# Fitting a nanobody to a methyltransferase's helical surface

A tryptophan sits on a helix in this site, with leucines and a phenylalanine around it and charged residues nearby. The target is a class I SAM-dependent methyltransferase from Alphaproteobacteria, and the binder is a nanobody. Every structure here is computed, and every verdict on binding rests on a predicted interface rather than a measurement.

Target sequence: MLSALRKTTELFNLGHPKKAGQRLFNGDDALFKAVLSEAARNAEYGCGASTLWVNAFTDVPIVSVDTSRDWLDHVARQAVQPERLTLHHVDLGELGKWGRPKSYAFADRFADYTNSIWDGGSSPDVVLIDGRFRVACFLTCLIEARSGTRILFDDYADREQYHIVEEFTHPVERCGRQALFEVPGQEDLDRTRIDDLITRFRYVMD

Starting nanobody: QVQLQESGGGLVQAGGSLRLSCAASGNIDSIDFSGWYRQAPGKEREFVAAISSDGKTRYADSVKGRFTISRDNAKNTVYLQMNSLKPEDTAVYYCASGIWEYWGQGTQVTVSS

Predicted starting complex, target first:
């Protein structure tokens, strides 16, 4: 049912940009669509239009975590293949735009977000980073994912604060604002350094 | 804001065909993919078909092989060609856009036996 009275503020408060209608992301989505069309299992940090695209137009099972219960409920109602979609809500208190916590009142739960997609023995071959705590999410993937797991990092190119992850691996492909990475072998990773950086970035909501 | 307007419904005999249209206007750059849903009296809305901006499609099992979704980008219109219609296809058909809450007003399809 179309509501002509739906407020612009309500759309922004659902944590999804109102201009995502022509594309799944702010920028070229061709790499995402190509990677997901060949994927076996997808996991997402940040639920949105990409979640429903995968659910509608591929047979790929997907696990997606978000901080907004209302947004997750909206996505669940729109699922074409609900049996292939698993949604995790991590309650981090009152939210601002893009599902960002307004305060540190629930900071002891921030790691629940970064760990969420790894609970239950999940073994994705593709991970999308498009939510909160992006550096910590990436570093958690380096520890938890199998070697060769592909990571799509949205809004990567122009955000210099994210580039600390290149201490461990470099993009193998770029498209629009996204960068594609592959998880290195565990013997090629400095686990002590990664753990230190996870601790330092635990509270960086970006 | 996007407005969606359905057309092409009507009364048709079982085995017949109809073509539904969904014309989009307004800020159409906010549309990522479109779909058709239907609702019979006393029942919940159910998915029928969807089409992505890159041309991928998905159909509900109940309509697969009989219905075809397509789009005309020059006209900003999505179509649903419905062939081999059955009485159980009787419903109000709604056009919807993306995961967003843009919906048309609906168009009635009635299939007589």

Numbering is sequential along each chain, not an antibody scheme. Initially, binder F33 in CDR1 rests on target L24, L52, W53 and F57. Binder R58 in CDR2 forms a salt bridge with target D59 and hydrogen-bonds to the backbone of A56 and T58. Binder I99 in CDR3 contacts target A49, L52 and W71.

## Variant 1

In silico, D32E, R58N and E101Q should lower affinity relative to the start. Binder E32 reaches target K33 and W53, but N58 keeps only the bond to target A56, giving up the D59 salt bridge. That loss plausibly outweighs the gain, and the start remains the running best.

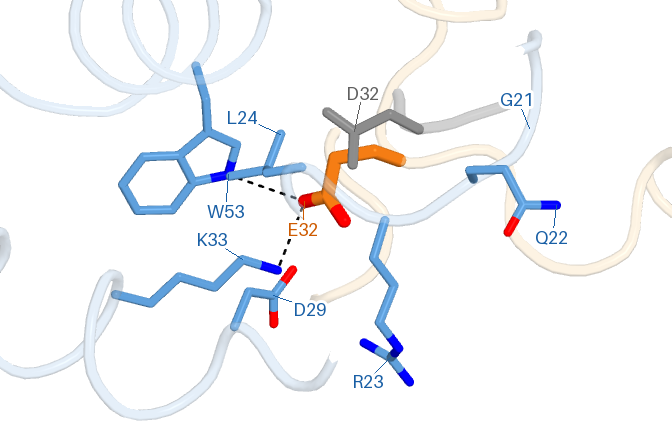
D32E near target L24, D29, K33 and W53, with the old side chain gray, the new one orange and target residues blue. Only one of the repeated predictions is pictured each time, with dashes for its possible hydrogen bonds; the text goes by what most predictions agree on, which may be fewer bonds.

## Variant 2

F33M, D54S and T57A are expected to lower affinity sharply. The pose shifts, binder M33 misses target L24, and S54 loses target K33. A flexible methionine may fill this hydrophobic patch less well than a ring, though the changes cannot be separated.

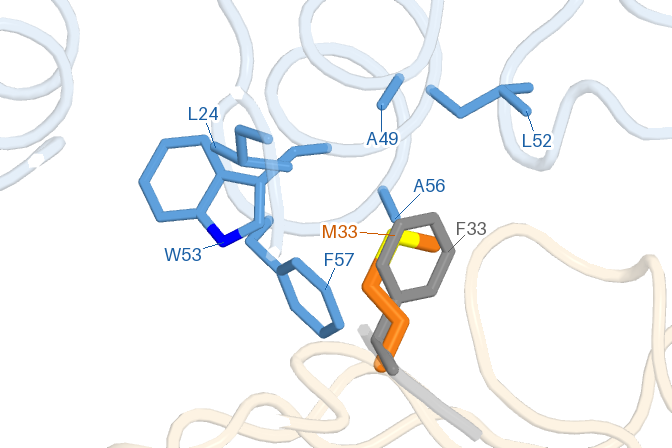
F33M among target L24, L52, W53 and F57.

## Variant 3

Incorporating I28Q and I99Q is predicted to boost affinity. Binder Q28 makes no lasting contact. Q99 trades isoleucine's contacts with target L52, W71 and H74 for a hydrogen bond to the Q22 backbone. Binder W100 now covers target L52, and framework Y37 bonds to the target's Q78 backbone, although both contacts also appear in variant 1. This becomes the running best.

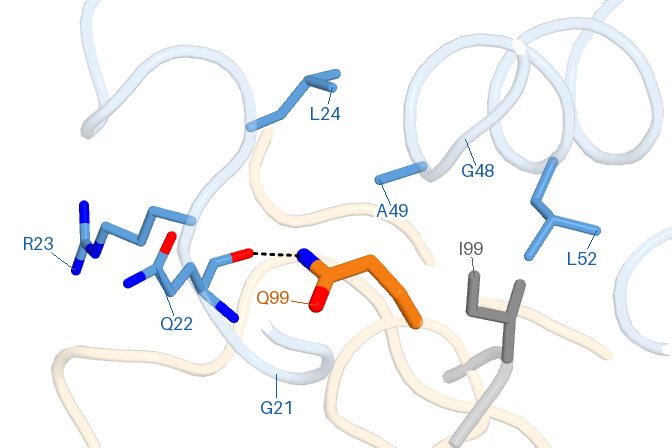
I99Q beside target Q22, A49 and L52.

## Variant 4

With D32E and R58Y, predicted affinity falls steeply. The nanobody adopts a different pose, in which E32 lacks aspartate's salt bridge to target K33. Binder Y58 lies against target V80 and Q81, but has neither arginine's charge nor its backbone bonds. Both changes are dropped.

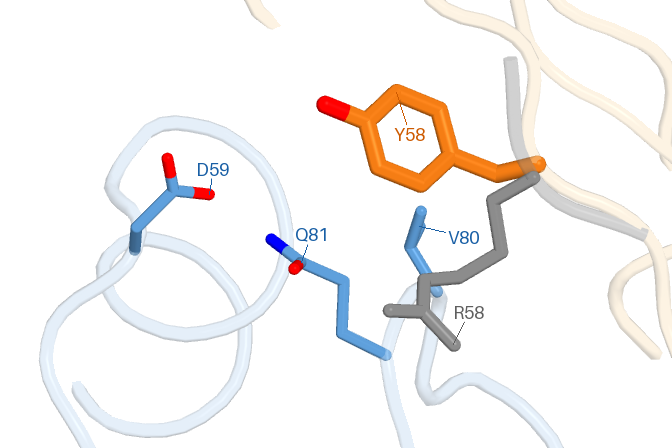
R58Y near target D59, V80 and Q81, with the old binder laid onto the new pose.

## Variant 5

Consider D54Q and Q99I, which greatly worsen modelled binding. No reliable pose emerges, so contacts cannot explain the result. The pair removes a negative charge near target K33 and the side chain that bonded to target Q22; either could matter.

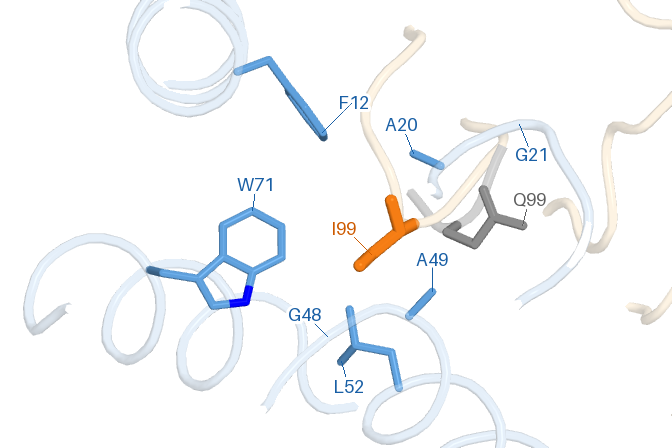
Q99I with target G21, A49, L52 and W71.

## Variant 6

In silico, S30G, D54E and Q99A should raise affinity. Binder D54 only grazes target K33 and W53, whereas the longer glutamate forms a salt bridge with the lysine and a hydrogen bond with the tryptophan. G30 gives up serine's bond to target G21, and binder S52 loses its bond to W53. A99 loses target Q22 but keeps A49 and restores a backbone bond to H74. Glutamate's reach is an attractive explanation, though not an isolated one. All three changes enter the running best.

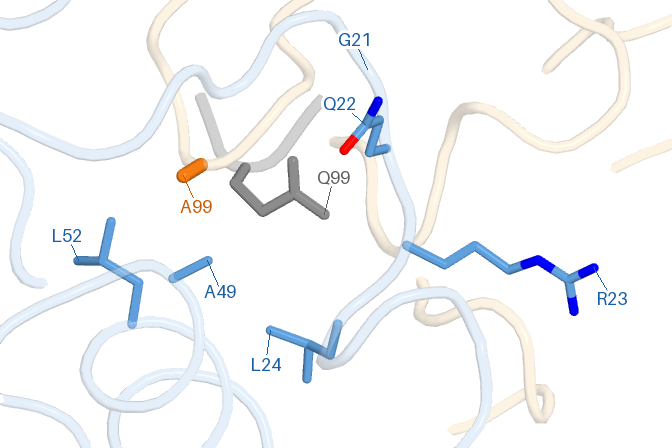
Q99A near target Q22, A49 and L52.

## Variant 7

D29Q, G30S and S52I are expected to reduce affinity severely. The model finds no trustworthy placement, leaving the cause open. In the running best, binder D29 pairs with target R23, G30 skims the same loop, and the small S52 sits against target F57.

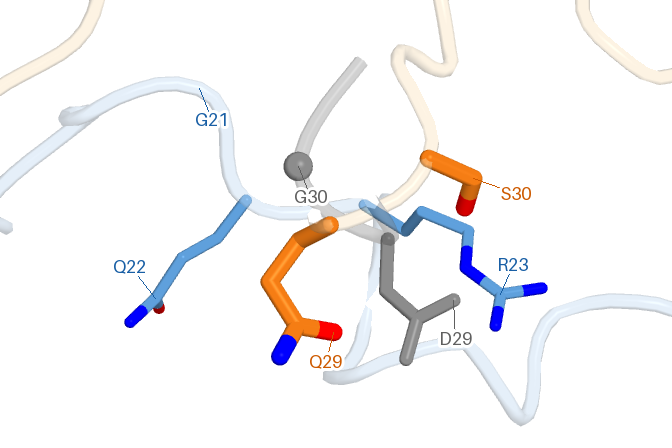
G30S and D29Q by target G21, Q22 and R23, with the variant laid onto the earlier design's pose.

## Variant 8

Incorporating T57G, G98R and W100Y brings a large predicted drop in affinity. Binder R98 reaches target K19, but Y100 merely brushes target H74, where tryptophan covered L52 and Q78. Binder F33 also loses target L52, and E54 loses W53. The smaller ring may leave this surface poorly covered.

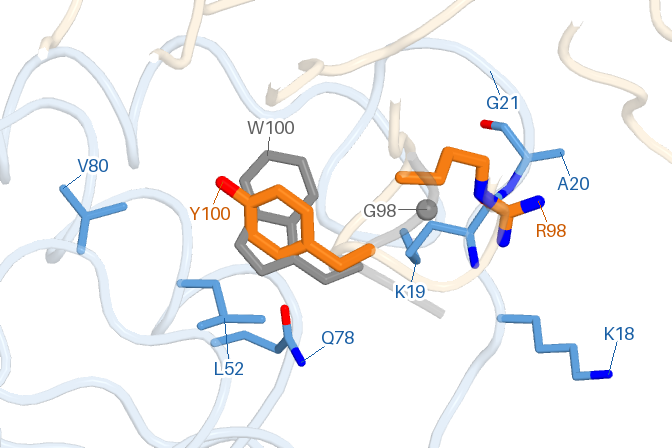
W100Y and G98R with target K19, L52 and Q78.

## Variant 9

With E54I, E101R and Y102W, affinity will probably decrease. Binder I54 still touches target K33 but can supply neither the salt bridge nor the bond to W53. R101 loses glutamate's contacts with target T8 and W71, and position 102 stays clear of the target. Variant 6 remains the running best.

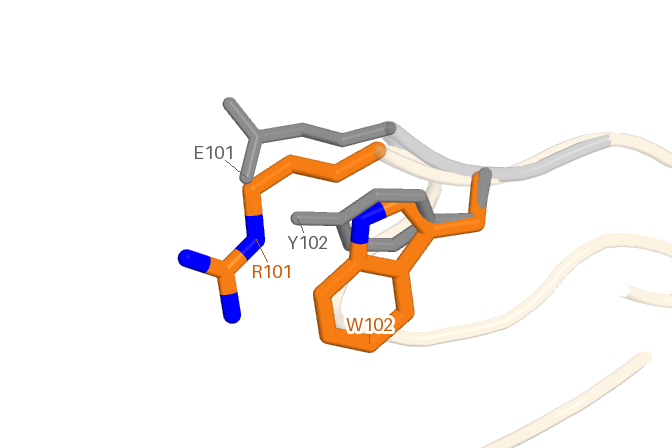
E101R and Y102W, with the old binder laid onto the new pose and no target residue close enough to draw.

## Variant 10

Consider A50I and E54I, which worsen predicted binding considerably. Binder I50 contacts target F57 as alanine does, but the pose shifts and I54 loses its partners. Binder K56, R58 and A99 shed contacts too. Since E54I also occurs in the milder variant 9, extra bulk against F57 may add to the damage.

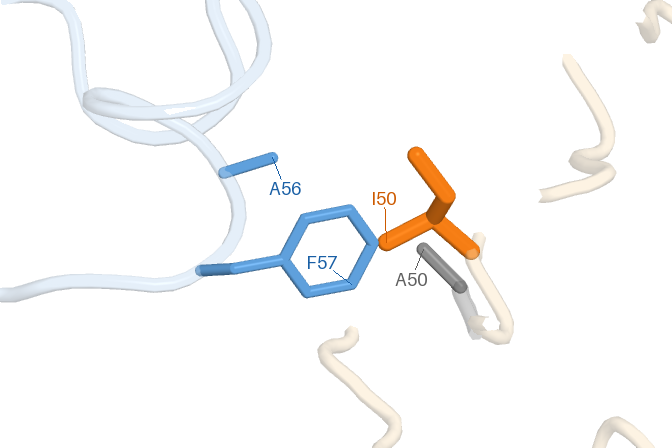
A50I against target A56 and F57.

## Variant 11

In silico, Q28T, S53N and G98F should improve affinity. Binder T28 and F98 make no persistent contact, and N53 exchanges serine's bond to target K33 for a glancing touch on R23. Binder A99 gains target W71, while D32 loses both its K33 salt bridge and an unfavorable approach to target D29. These contacts do not clearly explain the gain, but this is the new running best.

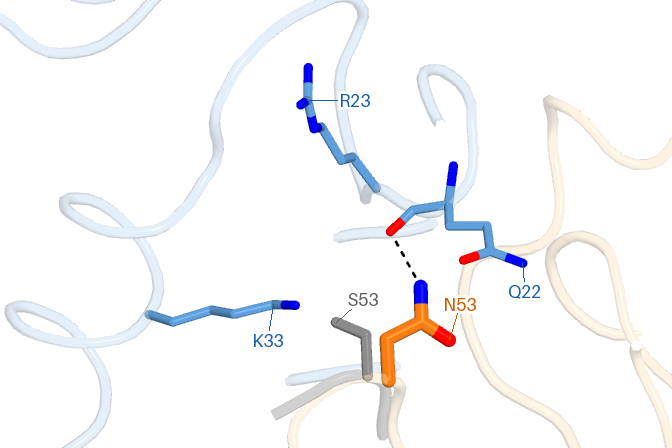
S53N near target Q22, R23 and K33.

## Variant 12

G30D, F33Y and A99M are expected to lower affinity substantially. Binder Y33 adds a bond to the target's A49 backbone, and M99 adds contacts with target G48 and L52. Yet the pose shifts, D30 loses glycine's backbone bond to target G21, and binder W100 comes off L52. The larger side chains may crowd the fit.

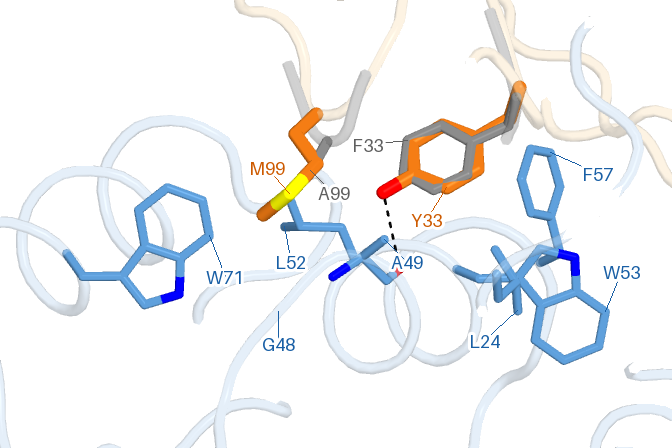
F33Y and A99M among target A49, L52, W53, F57 and W71.

## Variant 13

Incorporating I51L, R58Q and E101D is predicted to cut affinity heavily. Binder L51, like isoleucine, hardly meets target F57. Q58 loses target T58 and D59, while D101 bonds to target H74 but leaves W71. The pose shifts and CDR3 loses further contacts. Again, a neutral residue seems a poor substitute for R58.

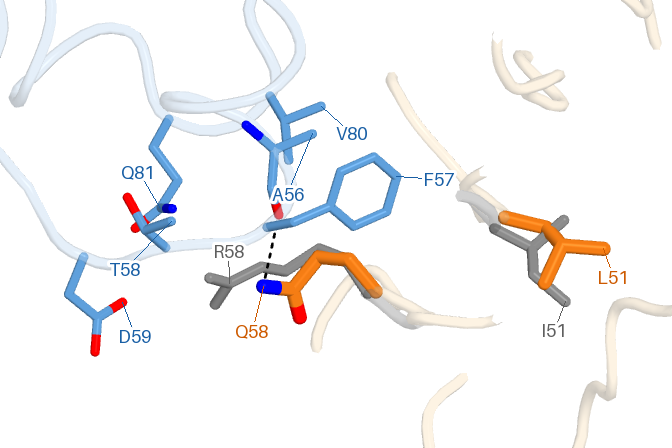
R58Q and I51L near target A56, F57, T58 and D59.

## Variant 14

With D29S, D32T and E101Q, affinity will probably decline. Binder S29 gains a backbone bond to target Q22, and T32 adds L24. Q101 trades target H74 for T8 and F12, while binder A99 loses W71. The contacts offer no clear cause, though three negative charges are gone.

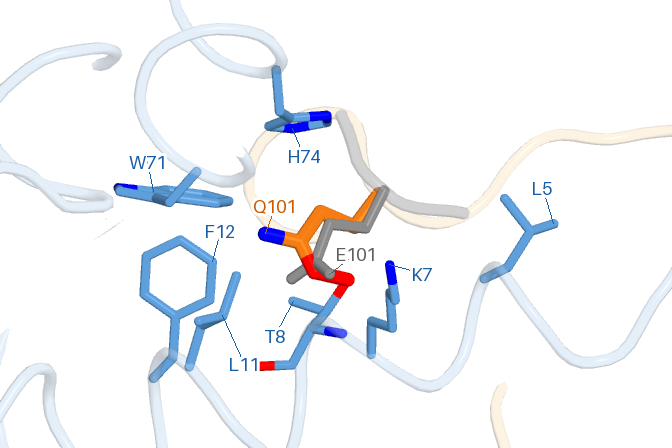
E101Q with target T8, F12, W71 and H74, the old binder laid onto the new pose.

## Variant 15

Consider G30S, S52T and N53S, which markedly worsen modelled binding. Binder S30 loses the backbone bond to target G21, T52 stays on target F57, and S53 has no stable partner. As the pose shifts, binder E54 loses its packing on target K33 and its hold on W53. Even small additions at 30 or 52 may be hard to accommodate.

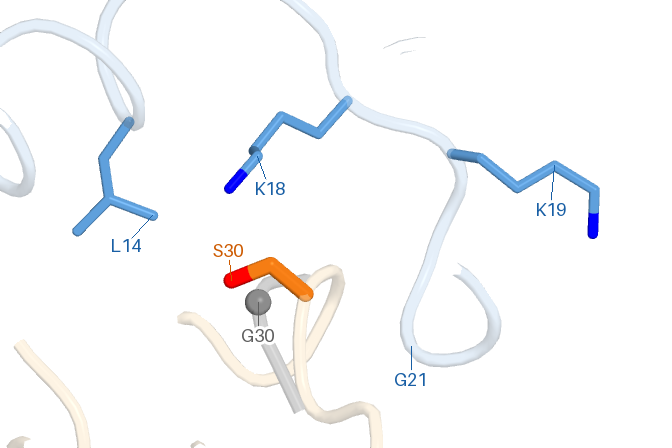
G30S near target K18, K19 and G21, with the old binder laid onto the new pose.

## What this target wants

The best design is variant 11, which carries I28T, S30G, S53N, D54E, G98F and I99A. Its interface is confidently modelled, and it is predicted to bind far better than the start.

Final nanobody: QVQLQESGGGLVQAGGSLRLSCAASGNTDGIDFSGWYRQAPGKEREFVAAISNEGKTRYADSVKGRFTISRDNAKNTVYLQMNSLKPEDTAVYYCASFAWEYWGQGTQVTVSS

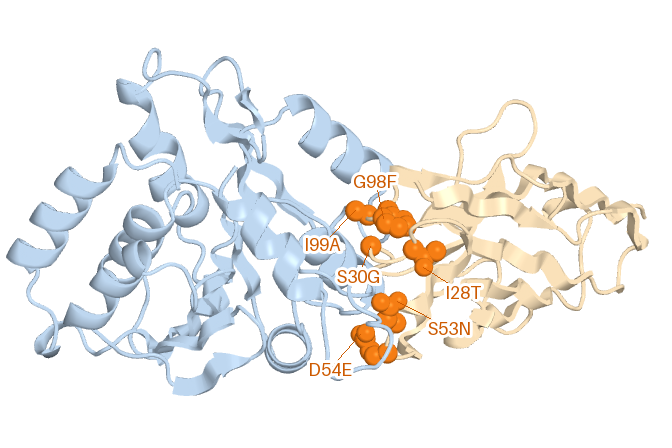
The final complex, with the target pale blue, the binder pale orange and side chains differing from the start as orange spheres.

No change is tested alone, so these preferences are inferences. The predictions favor an aromatic center, with binder F33 on target L24, A49, L52, W53 and F57, and binder W100 on target L52 and Q78. They favor long charged side chains beside it: binder E54 for target K33 and W53, and binder R58 for target D59 and the nearby backbone. Binder K56 adds packing on target W53 and F57, E101 meets W71 and H74, and framework Y37 and F47 hold Q78 and V80, respectively.

Close approaches appear to suit small residues: binder G30 at the target's G21 loop, A50 and S52 against target F57, and A99 by target A49 and W71. The predictions argue against enlarging these, neutralizing 54 or 58, or replacing the rings at 33 and 100, even when doing so adds contacts.